# Designing a nanobody against ketopantoate hydroxymethyltransferase

A leucine on one strand of the target lies at the heart of this site, offering a greasy side chain to pack against and a backbone to pair with. The target is ketopantoate hydroxymethyltransferase from Bacillales, and the binder is a nanobody. None of these binders has been made or tested; structures and binding effects alike are predictions.

Target sequence: MITSHYLNEMATFTRGKVQKVVLNGSYEITGFQIKEVSEEELIMQYMVPNGSVAEITLLELKDSADQVISTNVVNVPITADSLLLHTIKLLEG

Starting nanobody: QVQLQESGGGLVQAGDSLRLSCAASGRTDSIKTMGWFRQAPGKEREFVAGIFWSYGITHYADFVKGRFTISRDNVKNTVYLQMNSLKPEDTAVYYCAAGRGSLLGDNEGLYDYWGQGTQVTVSS

Folding the sequences together gives this model.
Amino acid sequence: MITSHYLNEMATFTRGKVQKVVLNGSYEITGFQIKEVSEEELIMQYMVPNGSVAEITLLELKDSADQVISTNVVNVPITADSLLLHTIKLLEG
Amino acid sequence: QVQLQESGGGLVQAGDSLRLSCAASGRTDSIKTMGWFRQAPGKEREFVAGIFWSYGITHYADFVKGRFTISRDNVKNTVYLQMNSLKPEDTAVYYCAAGRGSLLGDNEGLYDYWGQGTQVTVSS
Repeated sequence: MITSHYLNEMATFTRGKVQKVVLNGSYEITGFQIKEVSEEELIMQYMVPNGSVAEITLLELKDSADQVISTNVVNVPITADSLLLHTIKLLEG
Repeated sequence: QVQLQESGGGLVQAGDSLRLSCAASGRTDSIKTMGWFRQAPGKEREFVAGIFWSYGITHYADFVKGRFTISRDNVKNTVYLQMNSLKPEDTAVYYCAAGRGSLLGDNEGLYDYWGQGTQVTVSS
């Protein structure tokens, strides 16, 4: 079983890699209001502006080399500025 | 399938407190987030508060200003909304919501399951 210490280290590494959020493969968000690690979890907060997309169908986190870190298939209409709190929990799989 | 049942609404006076409860049943192991929304007559439904189930991280709408507190009881699969210093403007139907994703926020599309709502009425 991976120890809590090393799960925290992996979350910290992942925080260092997250550079942007990409909506529907094209709209990019690079400003994070929060990008922090708590225990074994990476916690992010960012704003999806009104006018960016009509609806989020794919939400990706990417690193500086444009490699996908995580993917969420969703169905979220954007009719006003939307503040999203986004977590990634590192788990032994 | 997840079912959500709100309780604790009612008629109170301005300045009073109420505690709303939302019990989750069914496939509750799939729930990652829970939250409260409210809808006053003639207005759009708006976010009040949300919580990440596993770690208890919370988020509140700006209008809450420390008056409301969201909390959870993992044993009972229940989330609470403690509402203090109630104002007539807080009069609304309060809905419990739950999401399966790792996203919490003020957008209703983030939530997969909804309760029927409980009426809160604050008289002046």

Numbering is sequential along each chain and follows no antibody scheme. Mutations are always in the binder. At the start, its CDR3 loop runs along target residues Leu83 to Thr87, while CDR2 reaches toward target Glu41 and Ile43. Each variant is built on, and compared with, the best design so far.

## CDR3 and the aromatic residues of CDR2

Problem: What happens on changing serine 102 to glycine, aspartate 106 to serine, asparagine 107 to aspartate and glycine 109 to leucine?

Solution: Predicted affinity falls sharply. In the starting binder, Ser102 hydrogen-bonds to target Thr87, Asp106 to target Leu83, and Asn107 to target Pro77 and Ser82. The variant cannot be placed reliably, so which bonds survive is unknown.

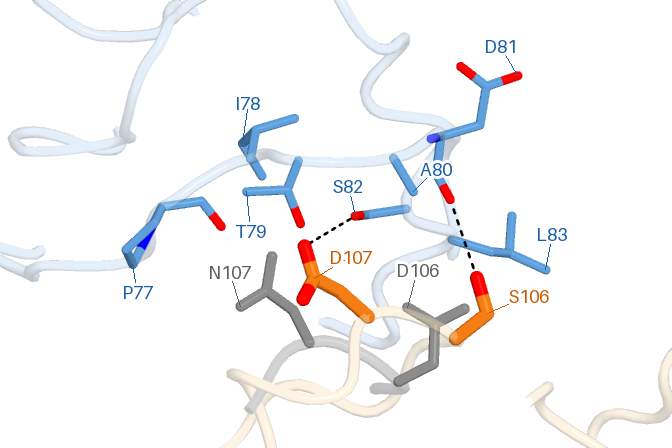
Asparagine 107 to aspartate and aspartate 106 to serine near target Pro77, Ser82 and Leu83, with old side chains gray, new ones orange and target residues blue. Dashes in these pictures mark polar contacts in a single prediction; the text follows the consensus of the predictions, so the two can differ.

Problem: How does the binder fare with phenylalanine 52 to glutamine, asparagine 107 to methionine and leucine 110 to valine?

Solution: The modelled interaction gets much weaker. Binder Phe52 originally covers target Leu85 and Thr87, while the other two rest on target Val76. No trustworthy structure emerges, but losing the ring or asparagine's hydrogen bonds could be costly.

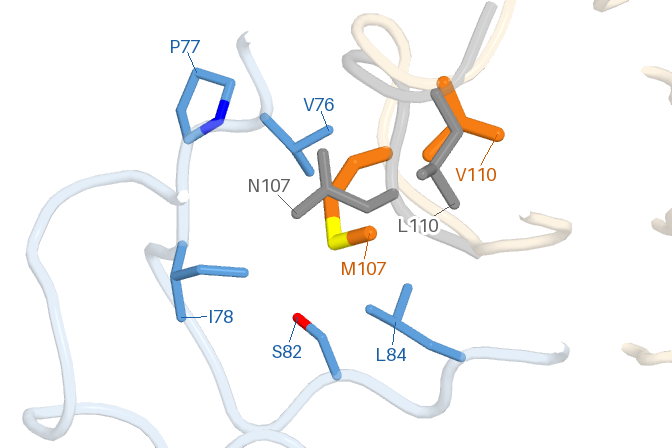
Asparagine 107 to methionine and leucine 110 to valine beside target Val76 and Ser82.

Problem: What about leucine 103 to threonine with asparagine 107 to histidine?

Solution: Predicted affinity is far lower. Binder Leu103 lies against target Leu84 and His86, and threonine would offer them less hydrocarbon. Histidine may also fit asparagine's niche poorly, though the variant's placement is uncertain.

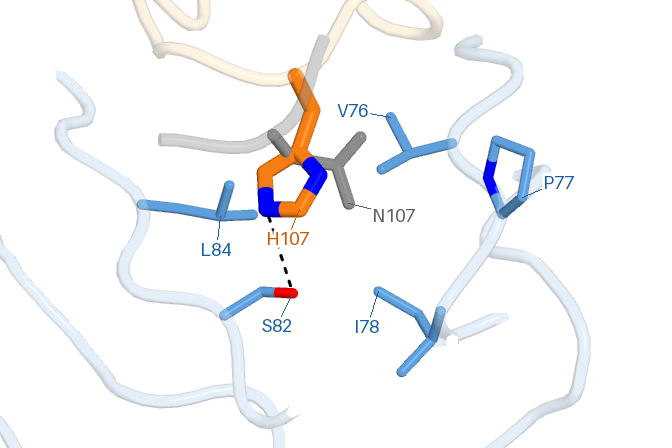
Asparagine 107 to histidine near target Val76, Pro77 and Ser82.

Problem: What follows from tyrosine 55 to phenylalanine, leucine 103 to serine and leucine 110 to arginine?

Solution: These are expected to reduce affinity greatly. Binder Tyr55, beside target Glu41 and Lys89, loses its hydroxyl, and two leucines facing hydrophobic target residues turn polar. Without a dependable model, lost packing is only a plausible cause.

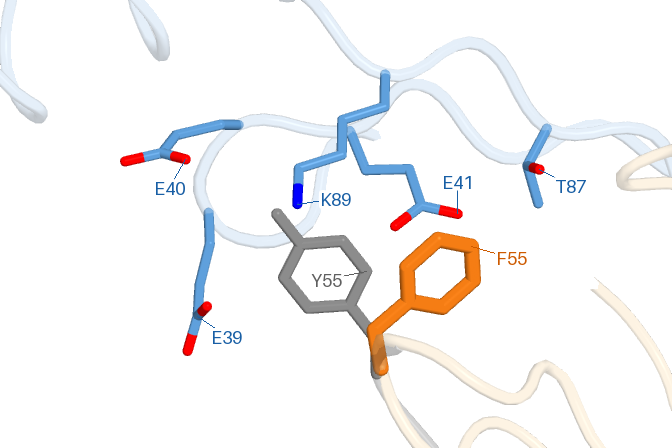
Tyrosine 55 to phenylalanine, overlaid on the earlier design's pose, near target Glu41 and Lys89.

Problem: Where do phenylalanine 52 to arginine, leucine 103 to isoleucine and aspartate 106 to tyrosine lead?

Solution: Predicted affinity falls steeply. All three original residues touch the target's central strand, and the new arrangement is unresolved. A charge beside target Leu85 may be unwelcome, but no single mutation can be blamed.

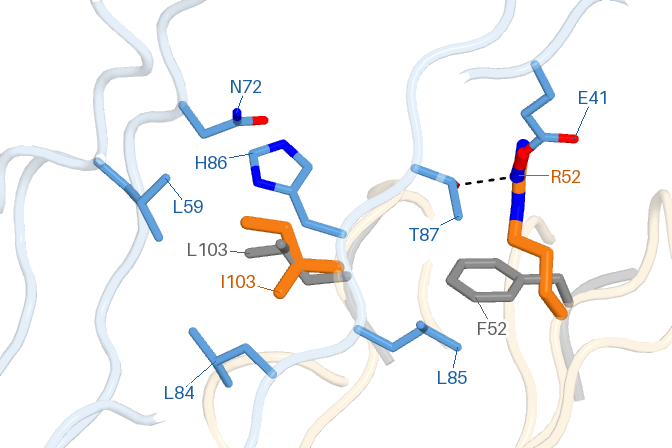
Leucine 103 to isoleucine and phenylalanine 52 to arginine around target Leu84 to Thr87.

Problem: What is the effect of leucine 103 to isoleucine, asparagine 107 to tyrosine and glycine 109 to alanine?

Solution: The modelled interaction becomes far weaker. Binder Gly109 only grazes target Asn75 and Val76, and added bulk here or at 107 might crowd that loop, although no clear pose confirms it. Every variant replacing binder Asn107 has fared badly, always alongside other mutations.

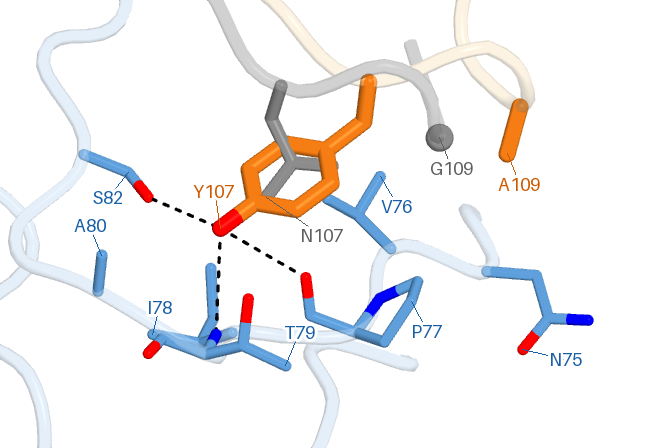
Asparagine 107 to tyrosine and glycine 109 to alanine beside target Asn75, Val76 and Pro77.

Problem: How do leucine 103 to glutamine and leucine 104 to glutamate compare with the originals?

Solution: Predicted affinity is lower. Binder Leu104 pairs its backbone with target Leu85 and also leans on it. Polar replacements for both leucines probably suit this greasy stretch less well, though their contacts cannot be established.

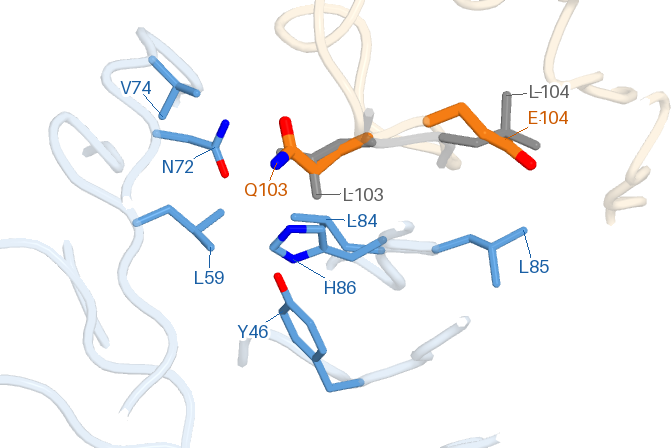
Leucine 103 to glutamine and leucine 104 to glutamate near target Leu84, Leu85 and His86.

Problem: In CDR2, what comes of phenylalanine 52 to serine and tyrosine 55 to histidine?

Solution: The pair is expected to reduce affinity. Serine seems too small to replace a ring spanning target Leu85 and Thr87, but the binder's position is again in doubt. The starting nanobody remains the best design so far.

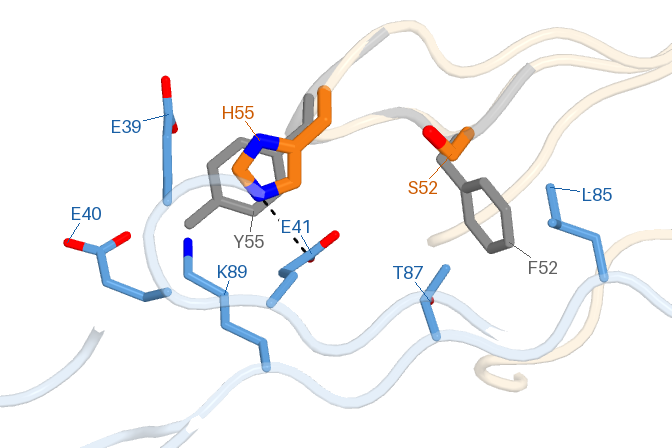
Tyrosine 55 to histidine and phenylalanine 52 to serine near target Glu41, Leu85 and Thr87.

## The central strand and the neighbouring glutamates

Problem: What happens with phenylalanine 52 to tyrosine, leucine 104 to threonine and aspartate 106 to threonine?

Solution: Predicted affinity rises, and all three mutations are carried forward. Binder Tyr52 keeps the ring's packing and adds hydrogen bonds to target Glu41 and Thr87. Binder Thr104 preserves the contacts with target Leu85, while Thr106 gains backbone pairing and packing with target Leu83. Threonine favors extended backbones, which may help CDR3 lie along the strand.

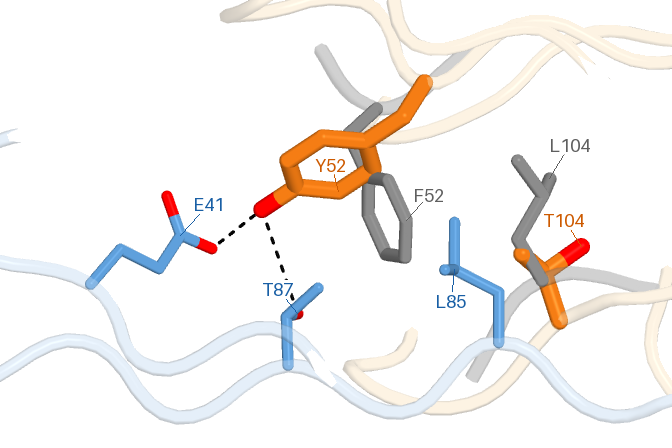
Phenylalanine 52 to tyrosine and leucine 104 to threonine with target Glu41, Leu85 and Thr87.

Problem: How does the binder fare with threonine 33 to tyrosine, serine 54 to arginine, tyrosine 55 to arginine and leucine 110 to valine?

Solution: The modelled interaction gets stronger, and all four are kept. Where serine made no lasting contact, binder Arg54 forms salt bridges with target Glu39, Glu40 and Glu41, plausibly outweighing repulsion from target Lys89. In CDR1, Tyr33 now reaches target Leu85. Binder Arg55 holds target Ser38 but gives up tyrosine's other partners, and Val110 still touches target Val76.

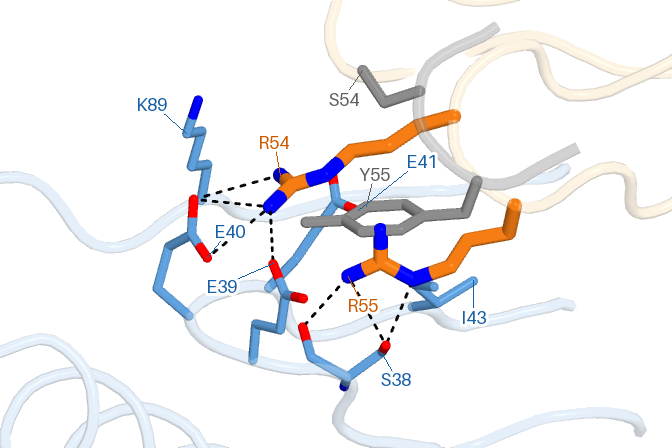
Tyrosine 55 to arginine and serine 54 to arginine near target Ser38 to Glu41 and Lys89.

Problem: What follows from lysine 32 to arginine, arginine 54 to tryptophan, isoleucine 57 to valine and leucine 103 to isoleucine?

Solution: Predicted affinity falls. Binder Trp54 still meets target Glu41 but cannot form salt bridges, and the shorter Val57 loses target Ile43. These losses probably outweigh binder Ile103's added contact with target Asn72.

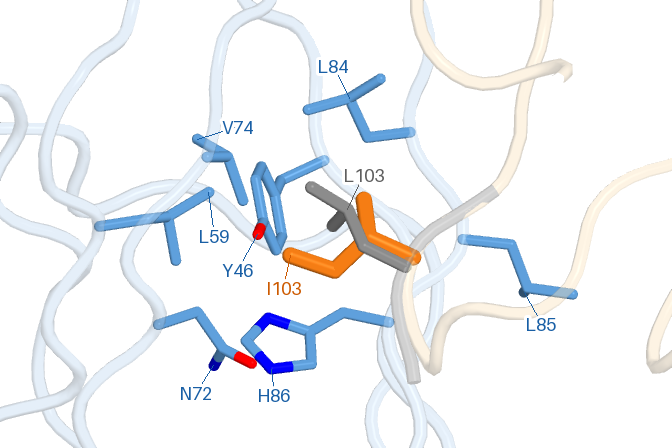
Leucine 103 to isoleucine among target Leu59, Asn72, Leu84 and His86.

Problem: What about lysine 32 to glycine, tyrosine 33 to arginine, serine 102 to proline and glycine 105 to glutamate?

Solution: This set is expected to reduce affinity severely. Binder Ser102 pairs its backbone with target Thr87, and proline, rigid and lacking an amide hydrogen, could disrupt that pairing. Two new charges near target Leu85 may also hurt. No reliable complex separates these possibilities.

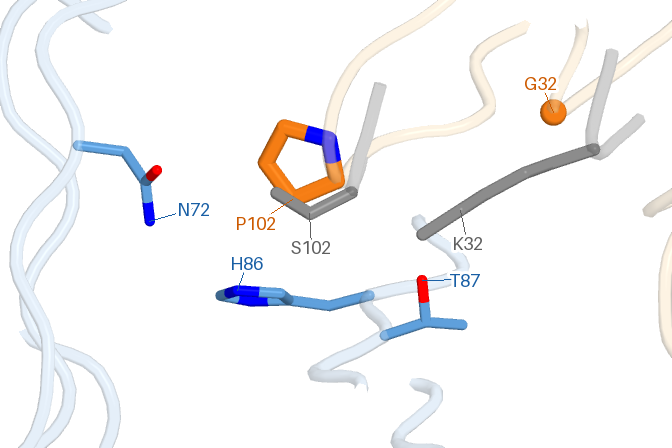
Serine 102 to proline and lysine 32 to glycine near target Asn72, His86 and Thr87.

Problem: Where do arginine 100 to valine and leucine 103 to isoleucine lead?

Solution: Predicted affinity is much higher, and both join the best design so far. Binder Ile103 adds target Asn72 to its contacts with target Leu59, Leu84 and His86. Nearby, binder Thr104 trades packing on target Leu85 for another hydrogen bond to its backbone, and binder His59 settles against target Gln45.

Position 100 has no persistent target contact before or after, so contacts do not explain any part it plays. Both new residues are beta-branched and might steady the loop. Isoleucine 103 also appears in losing variants, and neither mutation can take sole credit.

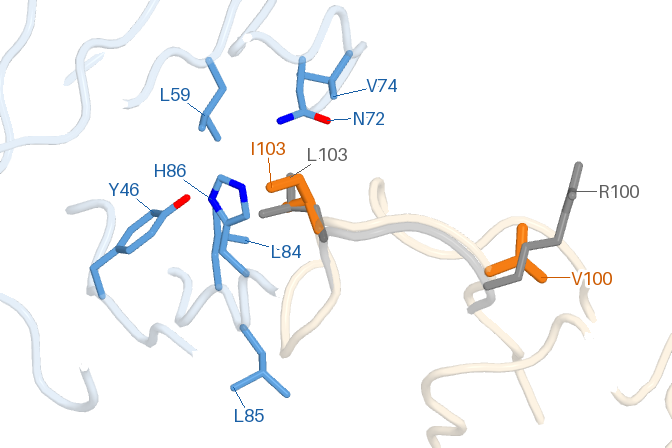
Leucine 103 to isoleucine and arginine 100 to valine, with target Leu59, Asn72, Leu84 and His86.

## CDR2 and the strand-facing side chains

Problem: What is the effect of tyrosine 52 to arginine with threonine 104 to tyrosine?

Solution: The modelled interaction gets much weaker. Binder Arg52 gains a salt bridge with target Glu41, but both it and binder Tyr33 lose touch with target Leu85. Binder Tyr104 packs there but lacks threonine's extra hydrogen bond. A new charge pair apparently cannot repay these losses.

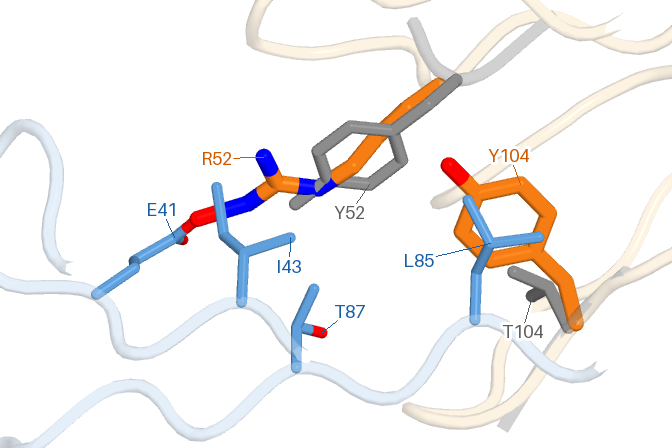
Tyrosine 52 to arginine and threonine 104 to tyrosine near target Glu41, Leu85 and Thr87.

Problem: What comes of arginine 55 to asparagine and isoleucine 103 to leucine?

Solution: Predicted affinity falls a long way. In the best design so far, Arg55 hydrogen-bonds to target Ser38, lies against target Ile43 and forms a salt bridge with target Glu39. The shorter, neutral asparagine keeps none of this. Binder Leu103 also loses target Leu84, so both mutations may contribute.

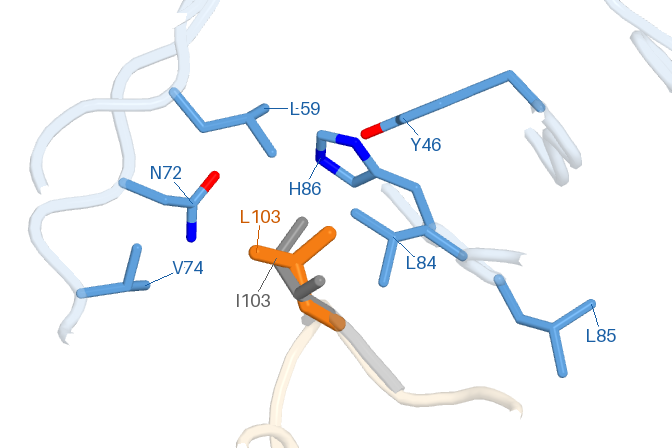
Isoleucine 103 to leucine among target Leu59, Asn72, Leu84 and His86.

Problem: How do lysine 32 to tyrosine and arginine 55 to lysine affect the design?

Solution: They are expected to reduce affinity greatly. Binder Tyr32 gains packing on target Thr87, but Lys55 leaves target Ser38 and pairs with target Glu36. Binder Arg54 also loses its bridges to target Glu39 and Glu40. Positive charge alone seems not to replace arginine's branched hydrogen-bonding group.

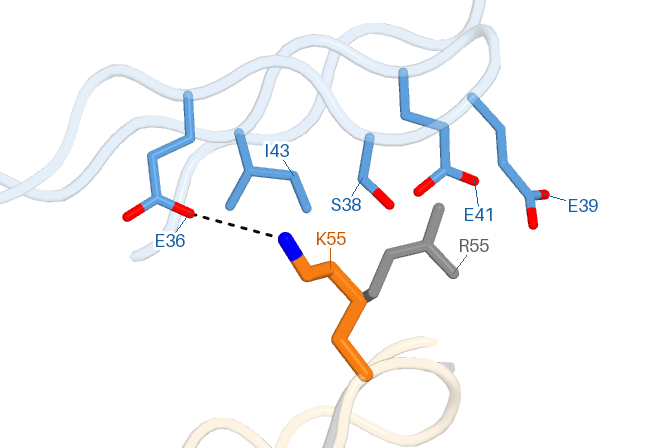
Arginine 55 to lysine near target Glu36, Ser38, Glu39 and Ile43.

Problem: What if arginine 55 to lysine comes with threonine 104 to lysine?

Solution: Predicted affinity is again far lower. Binder Lys55 pairs with target Glu36 and lacks arginine's hydrogen bonds to target Ser38. Binder Lys104 reaches target Thr87 but drops the extra bond to target Leu85. Packing on target Ser82 and Leu83 also disappears, suggesting a less snug CDR3.

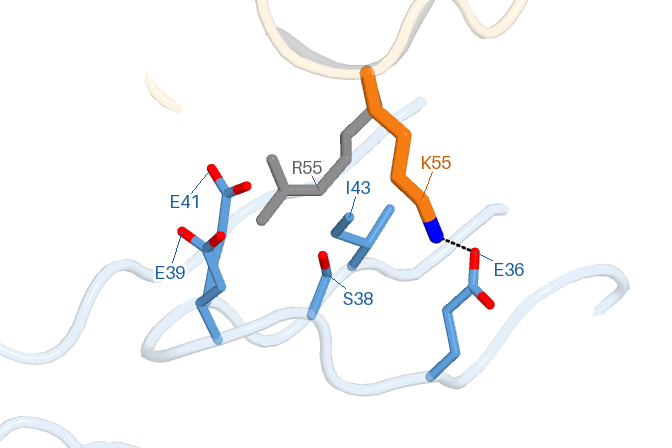
Arginine 55 to lysine beside target Glu36, Ser38 and Glu41.

Problem: What happens with tyrosine 33 to phenylalanine, arginine 54 to tyrosine, serine 102 to arginine and isoleucine 103 to leucine?

Solution: The modelled interaction weakens sharply. Binder position 54 loses its salt bridges, Phe33 lets go of target Leu85, and Leu103 misses target Asn72 and Leu84. Binder Arg102 keeps its backbone pairing and Lys32 gains a bridge to target Glu41, evidently too little to compensate.

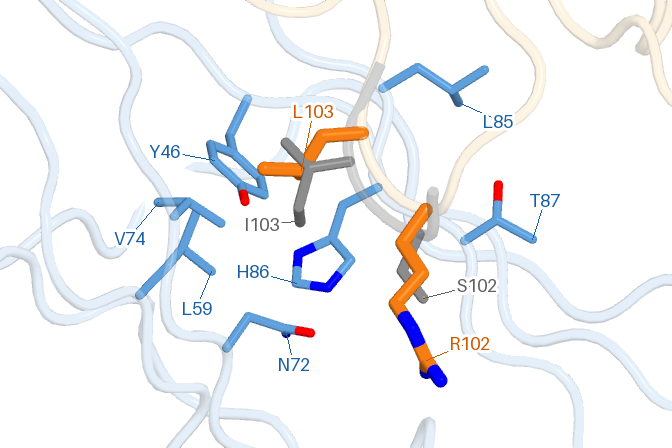
Isoleucine 103 to leucine and serine 102 to arginine near target Leu59, Asn72, His86 and Thr87.

## The whole interface

The best design overall is the variant that adds Val100 and Ile103 to the earlier Tyr33, Tyr52, Arg54, Arg55, Thr104, Thr106 and Val110. Its predicted affinity is far higher than the starting nanobody's, and its interface is modelled with confidence.

Final sequence: QVQLQESGGGLVQAGDSLRLSCAASGRTDSIKYMGWFRQAPGKEREFVAGIYWRRGITHYADFVKGRFTISRDNVKNTVYLQMNSLKPEDTAVYYCAAGVGSITGTNEGVYDYWGQGTQVTVSS

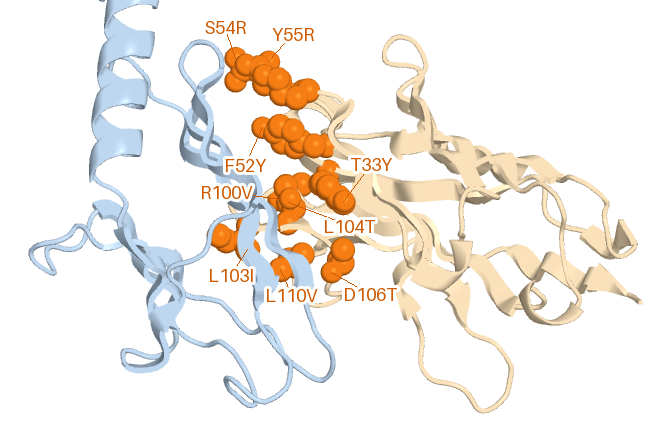
The final complex, with the target pale blue, the binder pale orange and side chains that differ from the start as orange spheres.

The predictions favor a CDR3 that pairs its backbone with the target strand through binder positions 102, 104 and 106, with serine at the first and threonine at the other two. They favor isoleucine at 103, against target Leu59, Asn72, Leu84 and His86. Farther along, binder Asn107 supplies hydrogen bonds to target Pro77 and Ser82, and a hydrophobic residue at 110 covers target Val76.

In the other loops, they favor tyrosines at binder positions 33 and 52 over target Leu85, the latter also bonding to target Glu41. Arginines at 54 and 55 suit the acidic stretch from target Ser38 to Glu41.

Because the mutations come in groups, the warnings are inferences. The predictions argue against removing the ring at binder position 52, replacing either CDR2 arginine or Asn107, and placing proline at 102, a polar residue at 103, or a charged or aromatic one at 104.